This walk-through follows a minibinder of 73 residues as its side chains are changed against one target, a DinB-like domain-containing protein from Bacteroidota. The effects described here are likely, but both the structures and the outcomes come from a computational model and have not been tested by experiment.

Target sequence: MTEIEMLSKQTHDTYQWIYNLIDSIPEEKWNETPEVLESNVTWQVGHLIISIYYHSILVVKGHQKDVLKLVPIKKYSDLYTFYSSPRNSTGKFSLRELKNHLDIIVKKSIEIINSLAPEELKNELVPGKVEHPVAKTKFEAIDWNIKHTMWHCGQLASLKRILGNPYQFEIKKVEKM

Starting design: MWEEIYKLGSGLSPKSLKKIIEIVRKILKKIPNVSLSQVRYEIVFKFSLEEELGIDDFGNLDEILKAIIKQLR

Predicted structure:
């Protein structure tokens, strides 16, 4: 297995975890923000859209015009920051828009990884003025994207335990008279 | 002092410097004890995404950010 094949498989498997988690959480609960977590599914998806774009697309091969035409990357970077309030991002995109934008981003990410020649993995990030807090090479940025994505999958798993567990079919509803 | 911040940031456009100040203000409101390195990362991240920054040398950015943080904290 080559380094490109390994990175591509690990990245793809990581993205499948995103979908496994978010598809298992009812859409009507995506904006619920448990006090203990101060996060919600909508924010997690919005954050992943921008982080996947940055770590696996932008710093690896530069801005992609086809993506920029379809996904409002600037809006995502303003809304889903580590210092934003998740409740304030409610209603800024429909869930259909969020899912569609995520699909576009993850598909482009895999295409870019698969397009790399193995020798490019040791190359510096693009453009030359871009800093990354962890990575100096394209390999390290793609590797970081895998780790960062799984970090947020862990947070999604916590959301799933709180939101998806206690209130389905186990709680008897009392009908109003 | 704001005068020192504008002197340190004279290599940046007024629009870029104002944007940096506003981002730092938002971060400090949410995370008062945020580290310099986390603030610097966010500035570089935002400006790389938006392609607005004409900063050719981020070496001076730490001094600019330290002064802004000191002023706003």
């Amino acid at each position: 297995m080559t380094e490109i094949e390994m990175l591509s498989k690990q990245t793809h498997d990581t993205y499948q975890w995103i979908y496994n988690l978010i598809d298992s959480i009812p859409e009507e609960k995506w904006n619920e923000t448990p006090e203990v977590l101060e996060s919600n599914v909508t924010w997690q998806v919005g954050h992943l859209i921008i982080s996947i774009y940055y770590h696996s697309i932008l710093v690896v091969k530069g801005h992609q015009k086809d993506v920029l035409k379809l996904v409002p990357i600037k809006k995502y970077s303003d809304l889903y920051t580590f210092y934003s309030s998740p409740r304030n991002s409610t209603g800024k995109f429909s869930l259909r828009e969020l899912k569609n934008h995520l699909d576009i981003i993850v598909k482009k990410s895999i295409e870019i990884i698969n397009s790399l020649a193995p020798e490019e993995l040791k190359n510096e990030l693009v453009p030359g003025k871009v800093e990354h807090p962890v990575a100096k090479t394209k390999f390290e940025a793609i590797d970081w994207n895998i780790k960062h994505t799984m970090w947020h999958c862990g947070q999604l798993a916590s959301l799933k335990r709180i939101l998806g567990n206690p209130y389905q079919f186990e709680i008897k509803k009392v009908e109003k008279m | 002092m704001w005068e020192e911040i504008y002197k340190l940031g004279s290599g940046l456009s007024p629009k870029s410097l104002k944007k940096i100040i506003e981002i730092v203000r938002k971060i400090l409101k949410k995370i008062p004890n945020v580290s310099l390195s986390q603030v610097r990362y966010e500035i570089v991240f935002k400006f790389s995404l938006e392609e607005e920054l004409g900063i050719d040398d981020f070496g001076n950015l730490d001094e600019i950010l330290k002064a802004i943080i000191k002023q706003l904290r």

In the starting model, the binder lays helices 2 and 3 and the loop after helix 3 on the target. From helix 2, K26, I27 and K30 rest against the target's F82 and Y83. On helix 3, F45 and L49 enter a greasy patch around target I50 and Y54, Y41 touches P133, and R40 pairs with E131. K46 forms a salt bridge with D78, and in the following loop E50 does the same with K74. Further along, F58 covers K129.

### Candidate 1: K46V

The swap sits on helix 3, in the middle of the interface. It is predicted to be beneficial, and V46 is carried forward. The old lysine pairs with target D78 and hydrogen-bonds to the backbone of S77. Valine gives up both and only grazes T81 and Y83. The contacts alone do not explain the gain; one inference is that a small nonpolar side chain suits this spot beside Y83 better than a charged one.

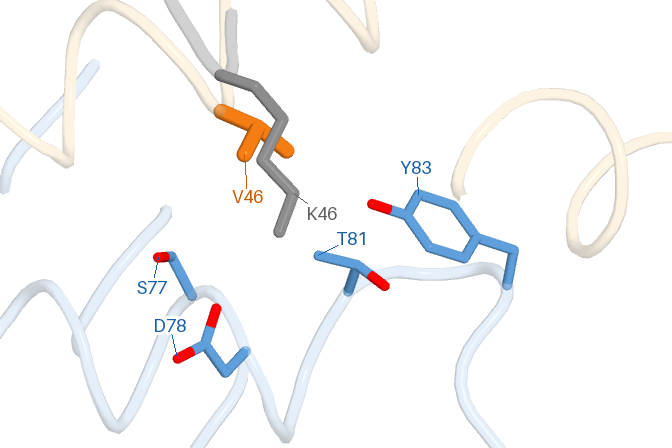
K46V, with the old side chain in gray, the new one in orange and target residues S77, D78, T81 and Y83 in blue. The close-ups each come from a single predicted structure, whose polar contacts are dashed; the text counts only contacts that most of the models share.

### Candidate 2: E50P, E52R, D56Y

All three swaps lie in the loop after helix 3. Together they are predicted to be strongly deleterious, so the best design so far stays as it was. There, E50 and E52 both lie against target K74, E52 in a salt bridge, while E50 also hydrogen-bonds to S77. D56 has only a slight contact with K129. The model finds no reliable placement for the variant. Arginine would bring positive charge towards K74, a likely part of the problem, though the three swaps cannot be separated.

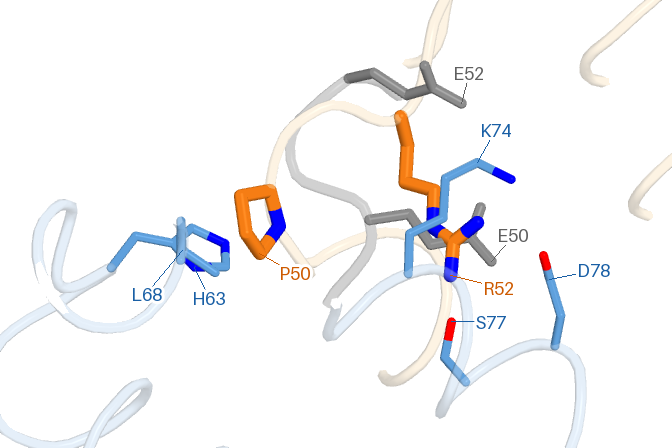
E50P and E52R laid onto the earlier design's pose, near target residues H63, L68, K74, S77 and D78.

### Candidate 3: I31A, V44A

I31 is in the loop after helix 2, and V44 is on helix 3. With both cut to alanine, the design comes out ahead in the prediction, and both alanines are kept. I31 had covered target F82, which A31 hardly reaches. A44 still touches V130 and now meets P133 too. Nearby, Y41 gains contact and a hydrogen bond with W144. Perhaps the smaller side chains let helix 3 sit closer, but the pair was tried only together.

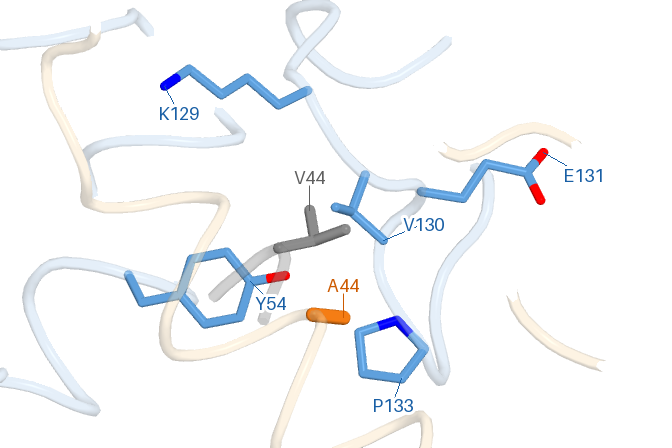
V44A, shown with target residues Y54, K129, V130, E131 and P133.

### Candidate 4: Y41A, E42D

These neighbors sit on helix 3. Predicted affinity falls sharply, and neither swap is kept. In the best design so far, Y41 lies against target P133, V134 and W144 and hydrogen-bonds to H55 and W144. Alanine keeps only the touch on P133. E42 rests on F82, and the shorter aspartate has little contact left there. The loss of a large aromatic side chain with a polar hydroxyl is the likelier cause, though D42 may contribute.

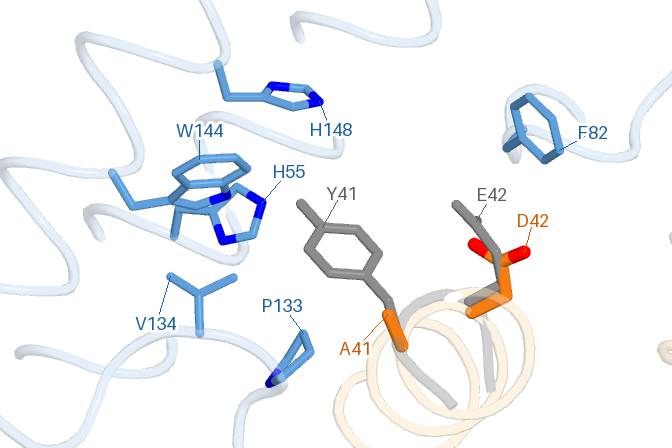
Y41A and E42D, with target residues H55, F82, P133, V134, W144 and H148.

### Candidate 5: E42L, F58K

One swap is on helix 3, the other in the loop near the end of the chain. The pair ranks far lower than the best design so far, which is unchanged. E42 had rested on target F82, and F58 on K129 and V130. The model no longer places the variant with confidence, so its new contacts cannot be read. Putting a lysine where F58 meets K129 would set two positive charges close together, a plausible cost.

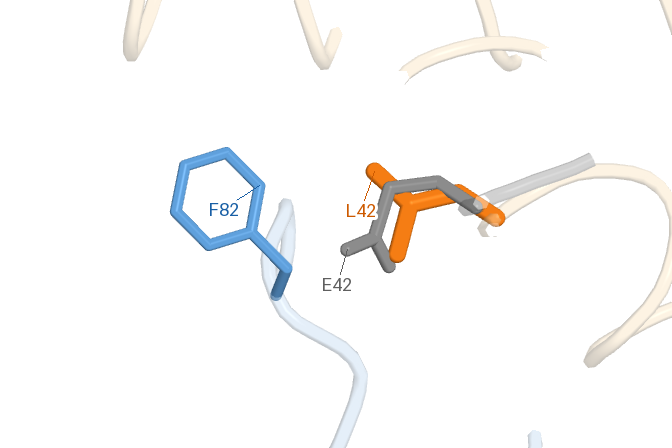
E42L, with target residue F82.

### Candidate 6: A31M, F45W

Here the loop after helix 2 gains a longer side chain and helix 3 a larger aromatic one. The combination is predicted to impair binding, though not drastically, and is dropped. M31 does cover target F82, which A31 hardly reached. W45 keeps I50 and Y54 and picks up T81, but loses S51, while S48 loses its hydrogen bond to Y54. Tryptophan may be too large for the space F45 fills; the swaps were not tested apart.

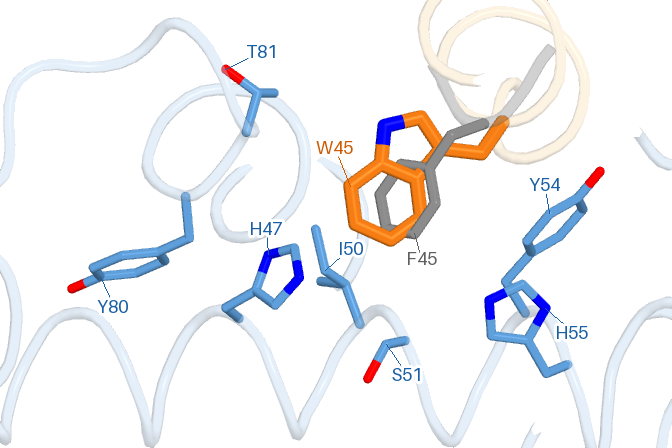
F45W, with target residues H47, I50, S51, Y54, H55, Y80 and T81.

### Candidate 7: Y41F, S48T, E50L

Two swaps are on helix 3 and one is in the loop just after it. Predicted affinity drops by a wide margin, and the best design so far stands. Its Y41 hydrogen-bonds to target H55 and W144, its S48 to Y54 and the backbone of V130, and its E50 only brushes K129. No trustworthy pose emerges for the variant. Phenylalanine lacks the hydroxyl that Y41 needs for its hydrogen bonds, which may matter, but the blame cannot be divided.

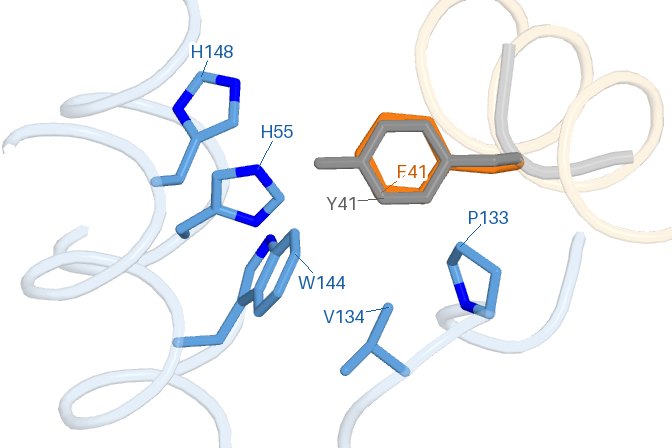
Y41F, with target residues H55, P133, V134, W144 and H148.

### Candidate 8: A31E, A44D, S48E

Three small residues, one in the loop after helix 2 and two on helix 3, become acidic. The set comes out far behind in the prediction and is not carried forward. A44 had nestled against target V130 and P133, S48 against Y54, and A31 had only a light touch on F82. The model cannot settle the variant's position. Negative charge placed against such nonpolar surfaces is probably unwelcome, whichever swap costs most.

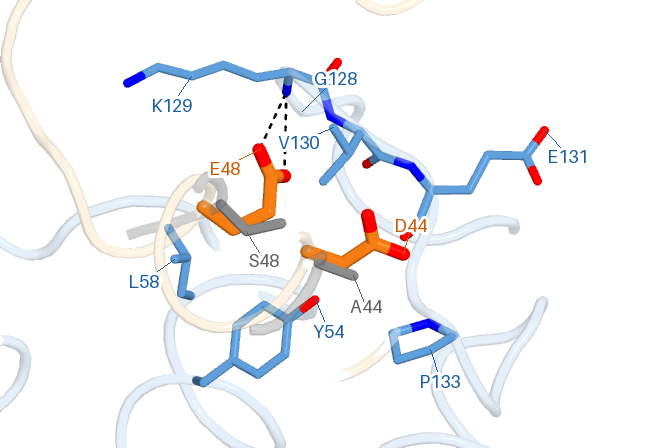
A44D and S48E, with target residues Y54, L58, G128, K129, V130, E131 and P133.

### Candidate 9: G11K, Q38R, E50Q

These swaps fall in an early loop, on helix 3 and in the loop after it. The trio ranks higher than the best design so far, and all three are kept. K11, like G11, has no lasting contact with the target. R38 rests on F82, which Q38 only grazed. Q50 now lies on K74 and S77 and hydrogen-bonds to S77 and D78. Neutral glutamine avoids the repulsion a glutamate would feel near D78, a likely but unisolated benefit.

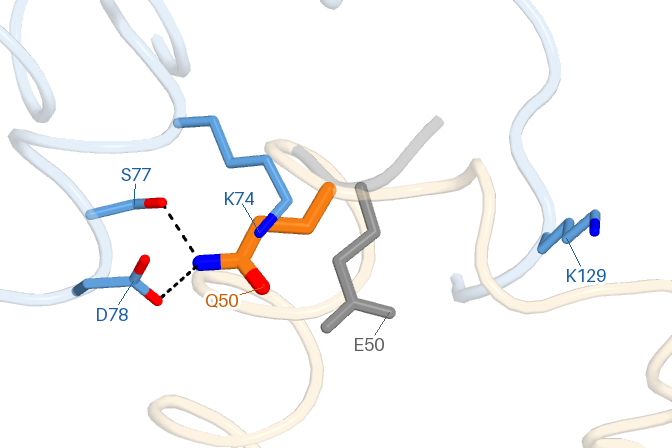
E50Q, with target residues K74, S77, D78 and K129.

### Candidate 10: A31F, E42A, F45Y

The loop after helix 2 gains an aromatic ring, while helix 3 loses a charge and gains a hydroxyl. The result is predicted to be strongly deleterious, and all three are dropped. F31 and A42 both touch target F82 and Y83, more than before. Y45 hydrogen-bonds to the backbone of S51 but no longer rests on H47, and Y41 loses W144. A polar hydroxyl in a greasy pocket could be to blame, though this is uncertain with three swaps.

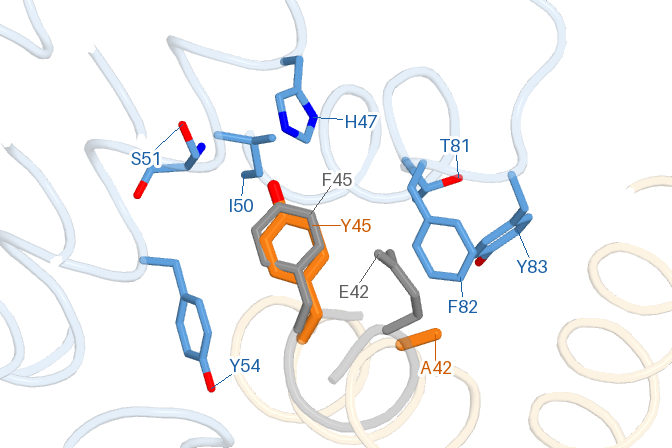
E42A and F45Y, with target residues H47, I50, S51, Y54, T81, F82 and Y83.

### Candidate 11: F45L, I55F

One swap is on helix 3, the other in the loop beyond it. The prediction is neutral, so the best design so far is retained. L45 keeps Y54 but gives up H47, I50 and S51, and position 55 has no lasting target contact either way. Fewer contacts without a penalty is something the model leaves unexplained; leucine is at least still nonpolar.

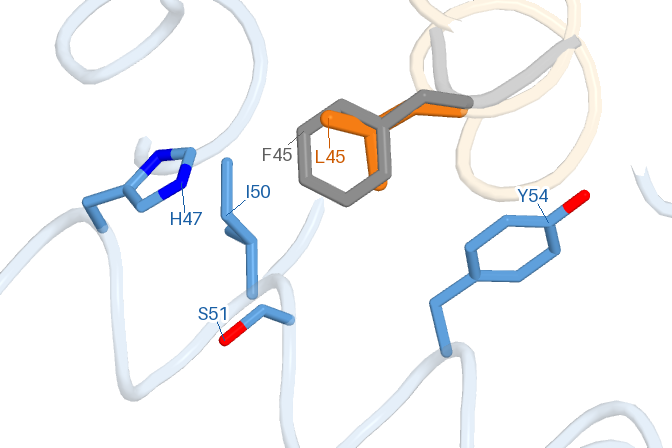
F45L, with target residues H47, I50, S51 and Y54.

### Candidate 12: F45R, F58Y

Helix 3 receives a positive charge, and the loop near the chain's end a hydroxyl. Predicted affinity falls heavily, and neither swap is kept. R45 holds on to target Y54 but loses H47, I50 and S51. Y58 keeps V130 and drops K129, while Y41 again loses W144. A charged side chain fits poorly with the nonpolar surroundings of F45, the likelier fault of the two.

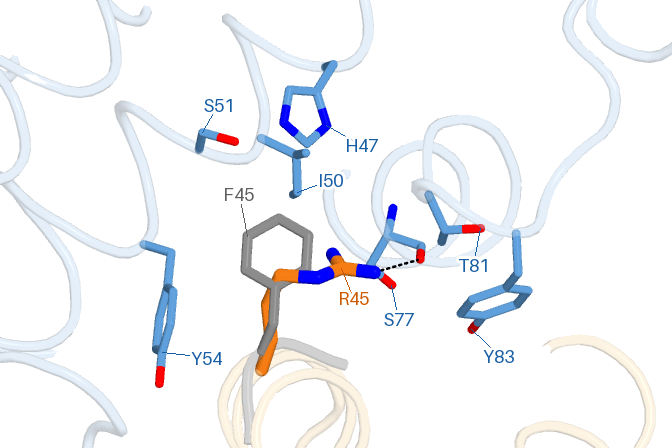
F45R, with target residues H47, I50, S51, Y54, S77, T81 and Y83.

### Candidate 13: S48W

This single swap puts the largest side chain on helix 3 in place of a small one. It is predicted to impair binding severely, and S48 stays. Serine touches only target Y54. Tryptophan reaches Y54, L58, V59 and G128 and hydrogen-bonds to the backbone of V130, yet Q50 loses S77. Since more contacts bring a worse result, crowding is a reasonable inference.

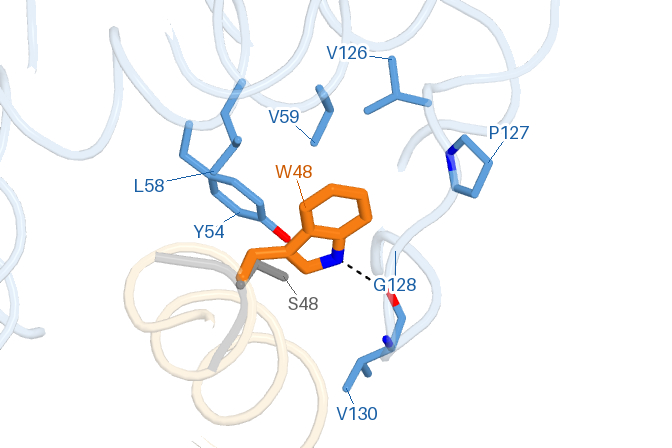
S48W, with target residues Y54, L58, V59, V126, P127, G128 and V130.

### Candidate 14: I23E, E42V, F45G

One swap is on helix 2 and two are on helix 3. The combination ranks far lower, leaving the best design so far in place. I23 rests on target Y83, E42 on F82, and F45 on H47, I50, S51 and Y54. The variant has no dependable pose. Glycine has no side chain to fill the space of F45, probably a serious loss, but the other swaps may also count.

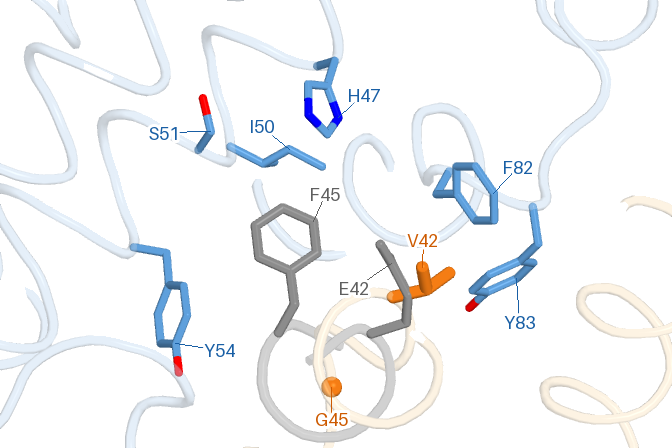
E42V and F45G laid onto the earlier design's pose, near target residues H47, I50, S51, Y54, F82 and Y83.

### Candidate 15: A31Y

The swap is in the loop after helix 2. It makes next to no difference in the prediction, and A31 is retained. Y31 lies on target F82, and E42 gains Y83 and a hydrogen bond to the backbone of F82, while V46 loses Y83. These gains and losses may simply offset each other.

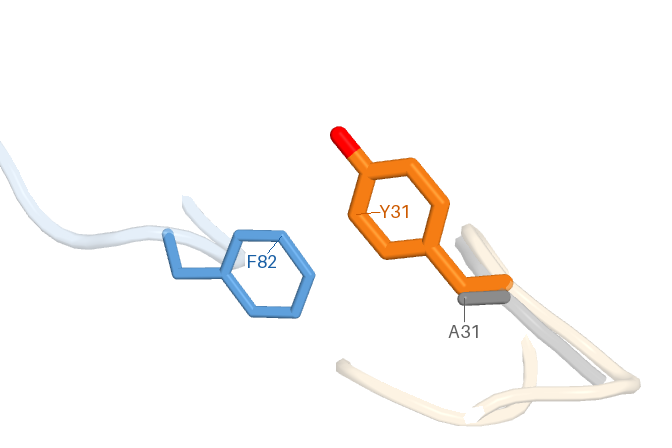
A31Y, with target residue F82.

### What this target wants from a binder

The overall best is the design from candidate 9, which carries G11K, I31A, Q38R, V44A, K46V and E50Q and ranks far higher than the start in the prediction.

Final design: MWEEIYKLGSKLSPKSLKKIIEIVRKILKKAPNVSLSRVRYEIAFVFSLQEELGIDDFGNLDEILKAIIKQLR

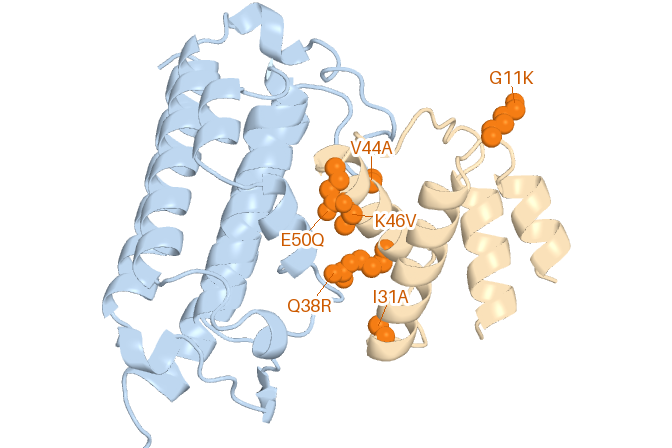
The whole final complex, target in pale blue and binder in pale orange, with the side chains that differ from the start as orange spheres.

The predictions favor a helix 3 that is mostly nonpolar where it meets the target. Position 45 wants a nonpolar side chain for the patch around H47, I50 and Y54: phenylalanine is kept and leucine appears tolerated, while tryptophan, tyrosine, arginine and glycine all appeared in losing combinations. Position 41 seems to want tyrosine, which both covers P133, V134 and W144 and hydrogen-bonds to H55 and W144. Position 48 should stay small, since tryptophan alone is costly. Valine at 46 is favored over lysine on its own evidence, and alanine at 44 is supported only alongside I31A.

At position 50, a neutral polar side chain suits the mixed charges of K74 and D78, though glutamine arrived with other swaps. Glutamate at 42 is the cautious choice, as every replacement lost in company. Position 31 is forgiving: alanine and tyrosine rank alike. Above all, the predictions advise against placing acidic groups near V130 and P133, or more positive charge near K74 and K129.